The surface that the binder covers on its target, a bacterial DUF309 domain-containing protein, is almost entirely helical. It combines a cluster of glutamates with exposed aromatic and aliphatic side chains and several lysines and arginines. The binder is an antibody Fv, comprising the variable domains of a heavy chain (HC) and a light chain (LC). Every structure and binding outcome described here is computed rather than measured.

Target sequence: MHKHIQKFTKCLNEERFYDAHEALEEAWFPRRFEDDKEVKLLKGFINASVSFELLKRGREQQSKKVWANYLKYRPYIFEIDSAYQNSYYQLSRLIEQRRFSIFLSFTAIKSKNAPNAIRLDVKNKYFG

Starting design: VH: QVQLVQSGAEVKKPGSSVKVSCKASGGTSGNYVISWVRQAPGQGLEYLGYIIPETGHTNYNEKFKGRVTITADKSTSTAYMELSSLRSEDTAVYYCARSPPRQFLPIRNEYVWGQGTMVTVSS VL: DVVMTQSPLSLPVTLGQPASISCRSSQSLLKDGDFTYLNWFQQRPGQSPRRLIYKVSNRASGVPDRFSGSGSGTDFTLKISRVEAEDVGVYYCMQESHNPYTFGQGTKLEIK

Folding the sequences together gives this model.
């Protein structure tokens, strides 16, 4: 678990949102059928990174839907007993700081009539 | 381009075991899932289980009550499915299939099948 | 286990005409905060299956745009806008939302 959280954090800071979601998906996927709040919280963090990747690809409506899933599961940080509790708090802060930064950048660029400012390079190996 | 090559056809007696191999070529990186699916003659598809070769994590269809064992060798890019205590109703073509575990993004999700391995169980 | 029920099981179609295959699940494939993992596979005579559609409506790479998927919850549809001779085979829906994964019984598409 610790190595997955570290890779997620690094990738998120480097704006490699596709790679970030893969890092936690590796830990989540084997447990995805469990009825467990920590497993659902991991899905929430994955969904946050997916929301940022969808914004990169110009998919704003799909990004909003996926972001709502992050917000739904975020409170589980306070409802679980985990060795990684502090790491989850730090992840939620980083995710929400990133979201706020994206929102500010998007708003500023729209007011300057600069289209596609949120559209990052969508050419990667997984877009094919 | 990923290709999956399976071991050859087998004829087995009831009560014995069979081990089918599935070798991946052309794939080099990332996490992936190797699933096993069978098809009895003239019948539909039936899921047996999967393995994540990177971690060794497995998931099995409980219908087989521990008769199926799925393993992988990362060094040779080969997965194996072993079915024990064979019965005549286990006569089928056994397929392996490879897919990435990713389920969240609306992007291409390659799902590649092996050529199949005929396993015949007869007295 | 989630039972996947296909209709029809046999589908004779005139070349160039549309085709529609129904798949119904015994439980909702819509999971809390998750996508609906409903796939469609095609198996041509004597061949291994190939995936046509994933997550209800996404075409797999190399699949012609005459194939489309739709649906939600328990009801799903595969459509072929214009059937071609190469479309002959058996079509399976398959769910990955519940453990174990399960397939429909198959729909055999034939040219009249």
């Amino acid at each position: 678990m610790h190595k997955h959280i570290q890779k997620f954090t690094k990738c998120l800071n480097e704006e490699r949102f596709y790679d970030a979601h893969e890092a936690l998906e590796e830990a989540w996927f084997p447990r995805r059928f469990e009825d467990d709040k920590e497993v659902k919280l991991l899905k929430g963090f994955i969904n946050a990174s997916v929301s940022f990747e969808l914004l990169k690809r110009g998919r704003e409506q799909q990004s909003k839907k996926v972001w709502a899933n992050y917000l739904k599961y975020r409170p589980y940080i306070f409802e679980i007993d985990s060795a990684y509790q502090n790491s989850y708090y730090q992840l939620s802060r980083l995710i929400e700081q990133r979201r706020f930064s994206i929102f500010l950048s998007f708003t500023a660029i729209k007011s300057k009539n600069a289209p596609n400012a949120i559209r990052l390079d969508v050419k990667n190996k997984y877009f094919g | 381009q990923v290709q999956l090559v399976q071991s050859g056809a087998e004829v087995k007696k009831p009560g014995s075991s069979v081990k089918v191999s599935c070798k991946a070529s052309g794939g080099t990186s990332g996490n992936y899932v190797i699933s096993w699916v069978r098809q009895a003659p003239g019948q539909g598809l039936e899921y047996l289980g999967y393995i994540i070769p990177e971690t060794g994590h497995t998931n099995y269809n409980e219908k087989f009550k521990g008769r199926v064992t799925i393993t992988a060798d990362k060094s040779t890019s080969t997965a194996y499915m072993e079915l024990s205590s064979l019965r005549s109703e286990d006569t089928a073509v056994y397929y392996c299939a490879r897919s990435p575990p990713r389920q969240f993004l609306p992007i291409r999700n390659e799902y590649v099948w092996g050529q199949g391995t005929m396993v015949t169980v007869s007295s | 286990d989630v039972v996947m029920t296909q209709s029809p099981l046999s589908l004779p179609v005139t070349l160039g005409q549309p085709a529609s295959i129904s798949c119904r699940s015994s439980q909702s494939l819509l999971k809390d905060g998750d996508f609906t993992y409903l796939n469609w596979f095609q198996q041509r005579p004597g061949q291994s299956p190939r995936r046509l559609i994933y997550k209800v409506s996404n075409r797999a790479s190399g699949v012609p745009d005459r194939f489309s998927g739709s649906g939600s919850g328990t009801d799903f549809t595969l459509k072929i806008s214009r059937v071609e001779a190469e479309d002959v085979g058996v079509y399976y829906c398959m769910q990955e939302s519940h453990n174990p994964y399960t397939f429909g019984q198959g729909t055999k598409l034939e040219i009249k």

Numbering is sequential along each chain and follows no antibody scheme. Binder residues carry the prefix HC or LC, and unprefixed residues belong to the target. Each design is built on the best one so far, called the current lead.

## Design 1: HC positions 50 and 104

HC Tyr50Trp + HC Phe104Ile alters two aromatic residues. In CDR-H2, HC Tyr50 rests against Phe29 and hydrogen-bonds to Arg32, while in CDR-H3, HC Phe104 lies among His21, Glu25, Trp28, Ile46 and Val50. The pair lowers predicted affinity and is dropped. No reliable binding geometry emerges, so contacts cannot explain the loss.

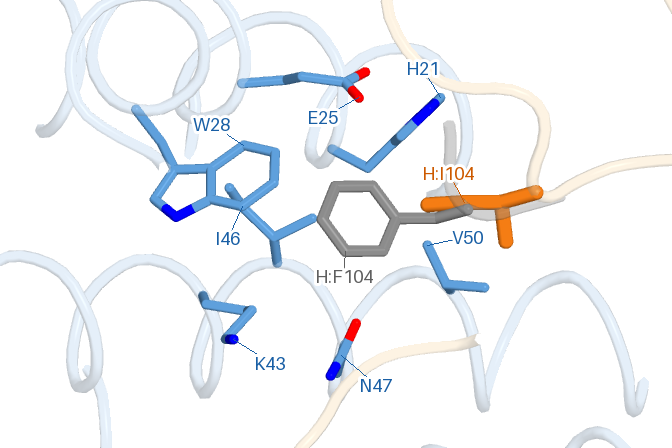
HC Phe104Ile near His21, Glu25, Trp28 and Ile46, with the old side chain gray, the new one orange and target residues blue. The close-ups each come from a single predicted structure, whose polar contacts are dashed; the text counts only contacts that most of the models share.

## Design 2: HC position 104 and LC position 97

HC Phe104Tyr + LC Ser97Arg adds a hydroxyl to the same CDR-H3 ring and enlarges a CDR-L3 serine that grazes Phe33. Judged against the current lead, it confers greatly diminished predicted binding. The modelled complex is uncertain; either a hydroxyl in partly nonpolar surroundings or the bulky arginine could be responsible.

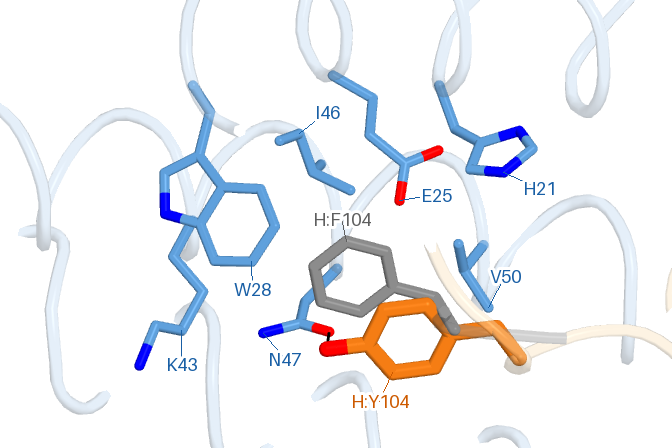
HC Phe104Tyr among His21, Trp28, Ile46 and Val50.

## Design 3: HC position 57 and LC position 97

HC His57Val + LC Ser97Val places valines where a CDR-H2 histidine meets Pro30 and where the serine approaches Phe33. With both present, the binder's hold is expected to loosen. Neither valine can be placed with confidence, leaving the cause open.

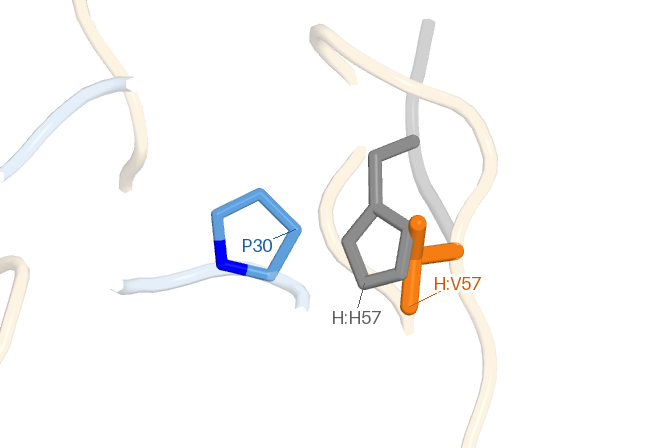
HC His57Val beside Pro30.

## Design 4: HC position 104 and LC position 99

HC Phe104His + LC Asn99Met changes the ring beside Trp28 and Ile46, together with a CDR-L3 contact to Phe33. Placed in the current lead, the pair shifts predicted binding unfavorably.

The methionine still meets Phe33. The histidine keeps His21 and Val50 and hydrogen-bonds to Glu25, but loses Trp28 and Ile46, while HC Arg108 gains contact with Tyr18 and a salt bridge to Glu22. HC position 104 may prefer a nonpolar aromatic ring, although every replacement there comes with a second change.

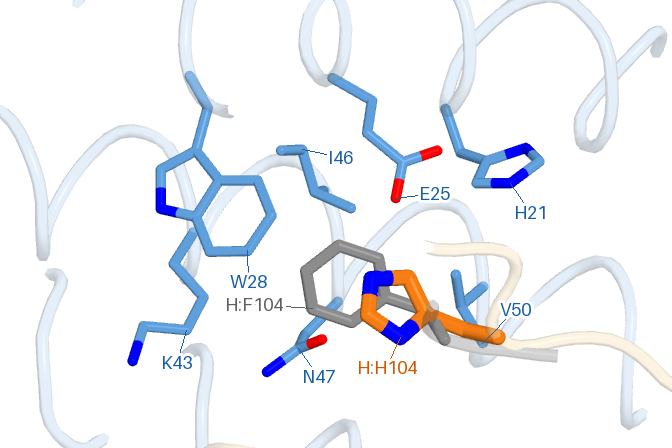
HC Phe104His with His21, Glu25, Trp28 and Val50.

## Design 5: HC positions 101 and 102

HC Pro101Ile + HC Arg102Tyr replaces CDR-H3 neighbors that touch Phe29 and Glu25, respectively. Relative to the current lead, it greatly strengthens the predicted association, and both changes are carried forward.

The isoleucine spans Glu26 and Phe29, while the tyrosine lies along Glu22, Glu25 and Glu26 and hydrogen-bonds to the last. Further along the loop, HC Gln103 reaches Trp28, the HC Phe104 backbone bonds to Glu25, and HC Leu105 meets His21. Broad coverage of this acidic helix apparently outweighs the loss of a positive charge.

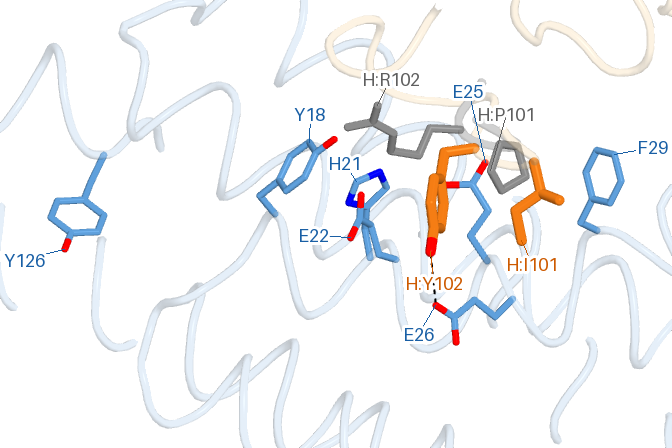
HC Pro101Ile + HC Arg102Tyr against Glu22, Glu25, Glu26 and Phe29.

## Design 6: HC positions 101 and 102

HC Ile101Asp + HC Tyr102Arg puts charges in place of the isoleucine on Glu26 and Phe29 and the tyrosine on the glutamates. Applied to the current lead, it strongly disfavors modelled binding and yields no dependable arrangement of the complex. Because the starting design accommodates HC Arg102, the aspartate is suspect: Glu26 would probably repel it, compounding the loss of the tyrosine.

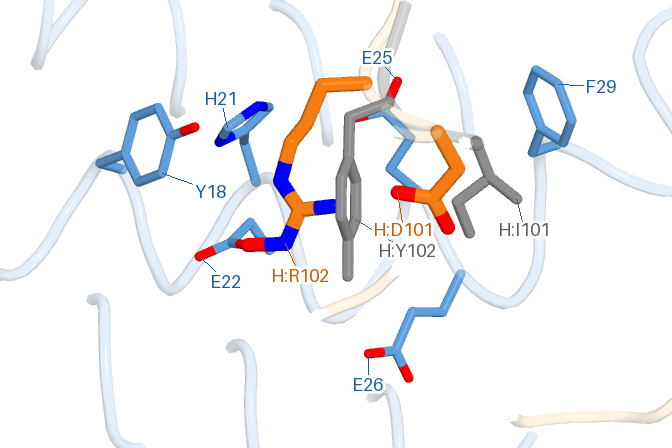
HC Ile101Asp + HC Tyr102Arg near Glu22, Glu25, Glu26 and Phe29.

## Design 7: LC position 33

LC Gly33Glu adds a side chain to a CDR-L1 residue in marginal contact with Asn69. Predicted affinity stays about the same, and the change is not retained. The glutamate forms a salt bridge with Lys72, whose benefit may be offset by the cost of removing water from both charges.

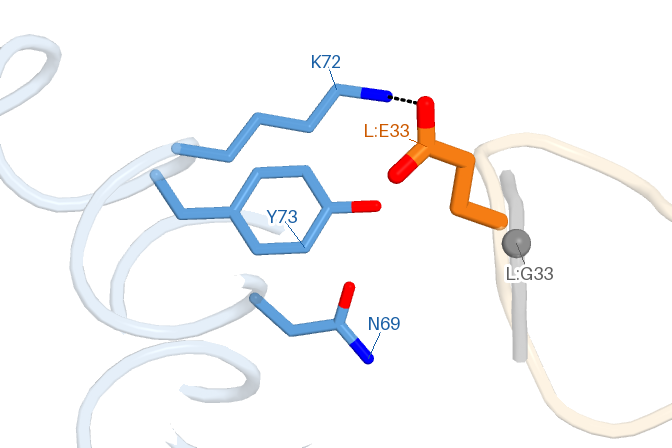
LC Gly33Glu beside Asn69, Lys72 and Tyr73.

## Design 8: HC positions 57 and 101

HC His57Phe + HC Ile101Arg replaces a histidine now hydrogen-bonded to the Pro30 backbone and the isoleucine covering Glu26 and Phe29. Compared with the current lead, it confers much poorer computed binding.

The phenylalanine touches Pro30 but cannot supply the hydrogen bond. The arginine forms a salt bridge with Glu25, yet HC Asn31 loses Glu26, and HC Tyr102 trades Glu22 for Trp28 and Phe29. A long, charged side chain may displace its neighbors here, though the two changes cannot be separated.

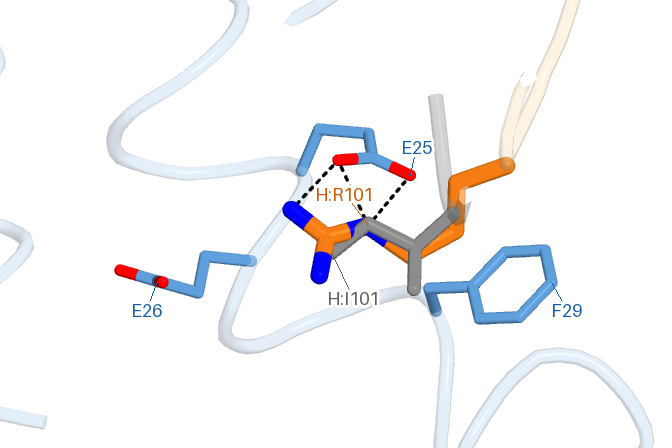
HC Ile101Arg with Glu25, Glu26 and Phe29.

## Design 9: HC positions 103 and 107

HC Gln103Arg + HC Ile107Asp falls within CDR-H3. The glutamine contacts Trp28 and Phe29 and makes a backbone hydrogen bond to Glu25, and the isoleucine leans on Tyr18 and Arg57. With these changes, the binder's hold is predicted to tighten, and this design becomes the current lead.

The aspartate keeps Tyr18 and forms a salt bridge with Arg57. The new arginine retains Glu25 and Phe29 but approaches the like-charged Arg32, and HC Phe104 loses its backbone bond to Glu25. Charge pairing with Arg57 is a plausible source of the gain, but is not tested alone.

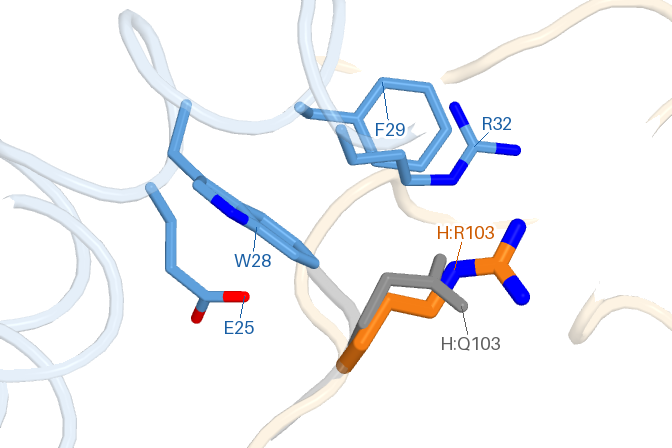
HC Gln103Arg among Glu25, Trp28, Phe29 and Arg32.

## Design 10: HC position 101

HC Ile101Pro restores the original proline where isoleucine touches Glu26 and Phe29. In the current lead, it shifts modelled binding unfavorably. Proline reaches only Phe29, HC Tyr102 no longer packs against Glu26, and HC Arg108 loses a hydrogen bond to Tyr18. This single reversion shows that the isoleucine contributes in its own right, perhaps partly by positioning the adjacent tyrosine.

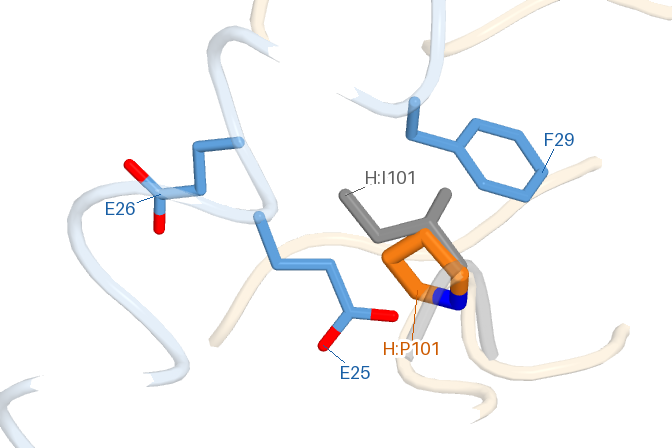
HC Ile101Pro beside Glu25, Glu26 and Phe29.

## Design 11: HC position 31

HC Asn31Ser shortens a CDR-H1 residue that touches and hydrogen-bonds to Glu26. It strengthens the predicted association relative to the current lead and is carried forward.

Serine scarcely reaches Glu26. HC Phe104 regains its backbone bond to Glu25, while HC Arg108 loses its bond to Tyr18. These exchanges do not clearly explain the gain, although a smaller residue might give CDR-H3 room to settle.

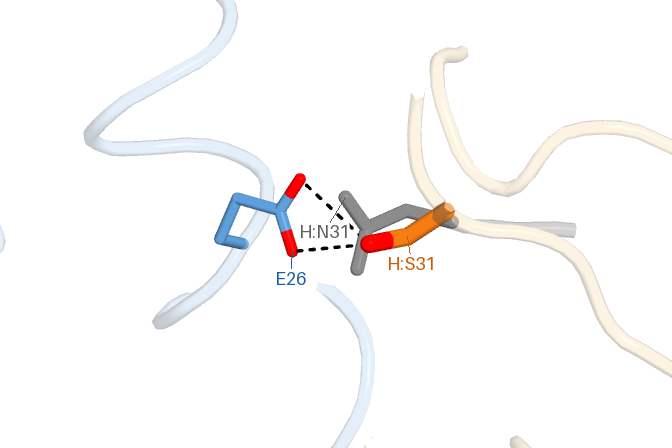
HC Asn31Ser near Glu26.

## Design 12: HC position 50

HC Tyr50Gln removes the aromatic side chain that meets Phe29 and hydrogen-bonds to Arg32. Applied to the current lead, it is approximately neutral for predicted binding and is not kept. Glutamine makes only glancing contact with either residue, suggesting that the tyrosine's interactions add little net stability here.

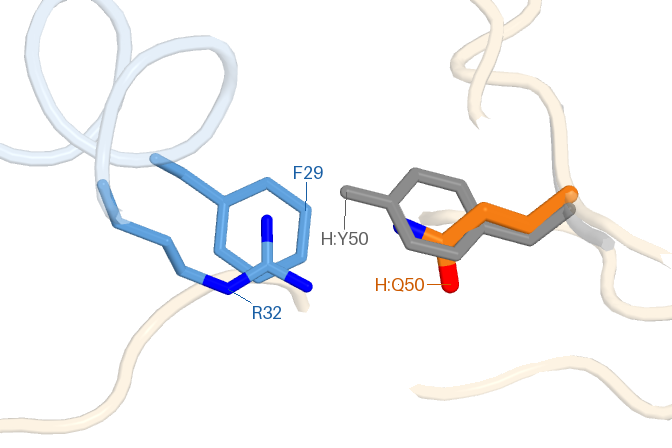
HC Tyr50Gln with Phe29 and Arg32.

## Design 13: HC position 102

HC Tyr102His substitutes a smaller ring for the one lying across Glu22, Glu25 and Glu26. The change lowers computed affinity. Histidine keeps Glu22 and Glu25 but neither touches nor bonds to Glu26, and neighboring loop contacts rearrange. Tyrosine's reach to Glu26 probably matters, since the starting arginine also lacks that contact.

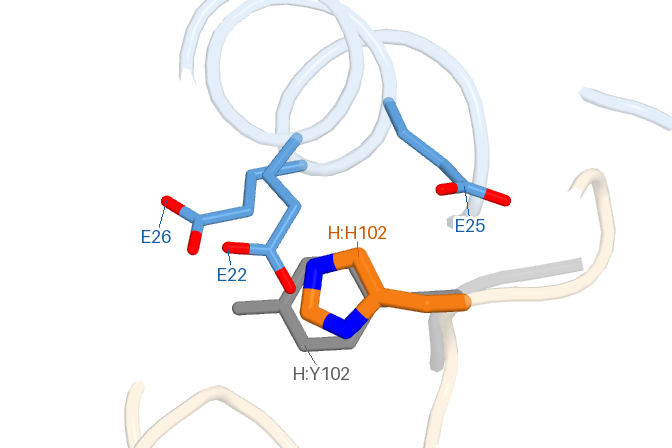
HC Tyr102His against Glu22, Glu25 and Glu26.

## Design 14: HC position 105 and LC position 96

HC Leu105Gly + LC Glu96Asp removes a CDR-H3 side chain seated among Tyr18, His21, Val50, Glu53 and Leu54, and shortens a CDR-L3 residue at the edge of Phe33. Against the current lead, it confers sharply diminished predicted binding.

Glycine makes no lasting contact, and the binder shifts on the target. LC Asp96 now meets Phe29 and makes a backbone bond to Arg32, while HC Val33 and HC Tyr50 lose Phe29. The leucine probably acts as a hydrophobic anchor, although the LC change may contribute.

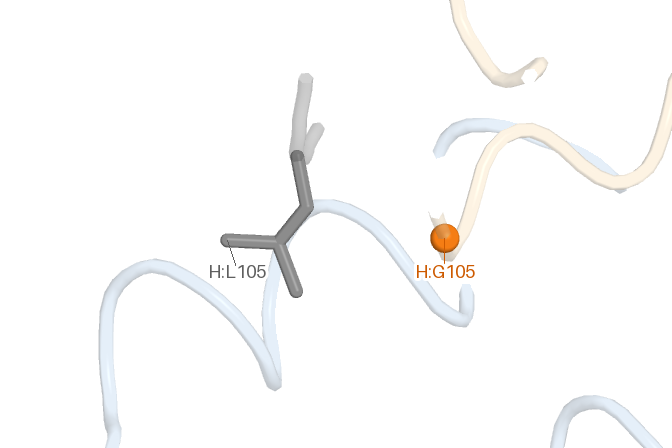
HC Leu105Gly, with the previous binder superimposed on the new pose and no target residue near enough to draw.

## Design 15: HC position 108

HC Arg108Leu replaces the CDR-H3 arginine that forms a salt bridge with Glu22. With leucine present, the binder's hold is expected to loosen. It only brushes Tyr18 and cannot pair with the glutamate, which suggests that positive charge is useful here.

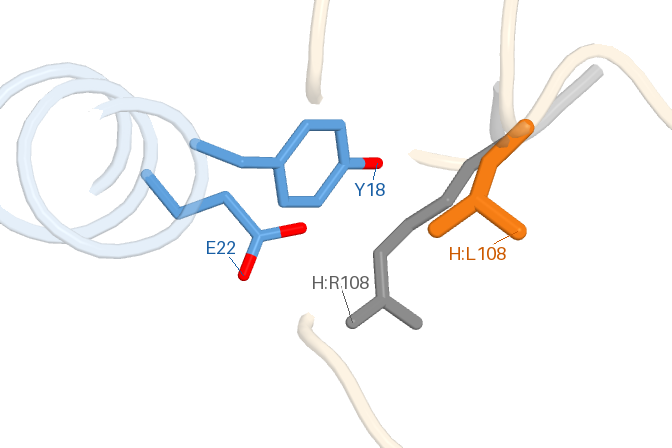
HC Arg108Leu near Tyr18 and Glu22.

## Design 16: HC positions 103 and 108

HC Arg103Gln + HC Arg108Tyr exchanges one arginine lying on Trp28 and Phe29, close to Arg32, and another paired with Glu22. Placed in the current lead, it shifts predicted binding unfavorably.

Glutamine preserves the packing and the backbone bond to Glu25. Tyrosine hydrogen-bonds to Tyr18 and Glu22, and LC Asp32 switches its salt bridge from Lys40 to Lys43. Consistent with the leucine result, neutral hydrogen bonds may not replace the Glu22 salt bridge, though the glutamine could share responsibility.

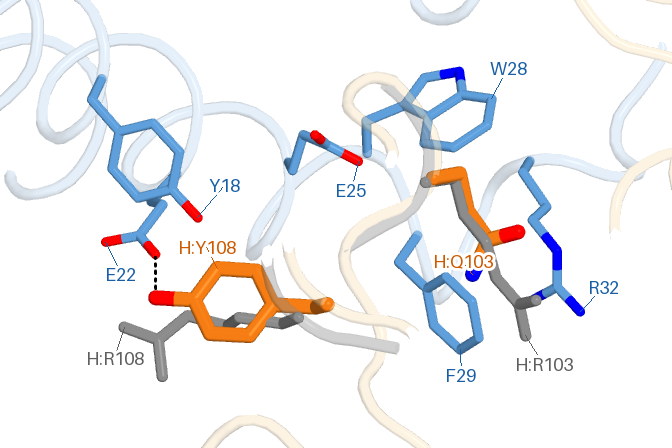
HC Arg103Gln + HC Arg108Tyr with Tyr18, Glu22, Trp28, Phe29 and Arg32.

## The resulting interface

Design 11 is the best overall, carrying HC Asn31Ser + HC Pro101Ile + HC Arg102Tyr + HC Gln103Arg + HC Ile107Asp. Its predicted binding is far better than that of the starting design, and its interface is modelled with confidence.

Final design: VH: QVQLVQSGAEVKKPGSSVKVSCKASGGTSGSYVISWVRQAPGQGLEYLGYIIPETGHTNYNEKFKGRVTITADKSTSTAYMELSSLRSEDTAVYYCARSPIYRFLPDRNEYVWGQGTMVTVSS VL: DVVMTQSPLSLPVTLGQPASISCRSSQSLLKDGDFTYLNWFQQRPGQSPRRLIYKVSNRASGVPDRFSGSGSGTDFTLKISRVEAEDVGVYYCMQESHNPYTFGQGTKLEIK

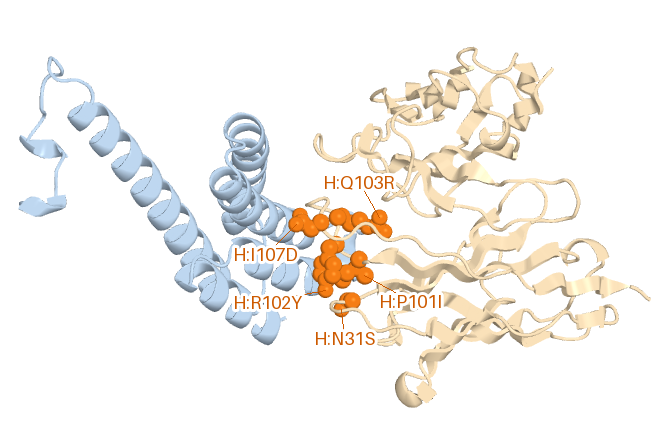
The final complex, with the target pale blue, the binder pale orange and side chains that differ from the start as orange spheres.

The predictions favor an interface carried by CDR-H3. Single changes support a branched nonpolar residue at HC 101 against Glu26 and Phe29, a tyrosine at HC 102 across the glutamates, and an arginine at HC 108 opposite Glu22, along with a small serine at HC 31 in CDR-H1. Paired changes suggest, less firmly, phenylalanine at HC 104 beside Trp28 and Ile46, leucine at HC 105 against Val50 and Leu54, and histidine at HC 57 by Pro30. They also support aspartate at HC 107, facing Arg57, in combination with arginine at HC 103.

The models disfavor proline at HC 101, designs carrying either charge there, and designs that shrink or add polarity to the hydrophobic residues at HC 104 and HC 105. An extra salt bridge from LC 33 brings no evident benefit, and HC 50 tolerates glutamine. Overall, predicted binding appears to depend more on the close fit of CDR-H3 against the helices than on the accumulation of polar contacts.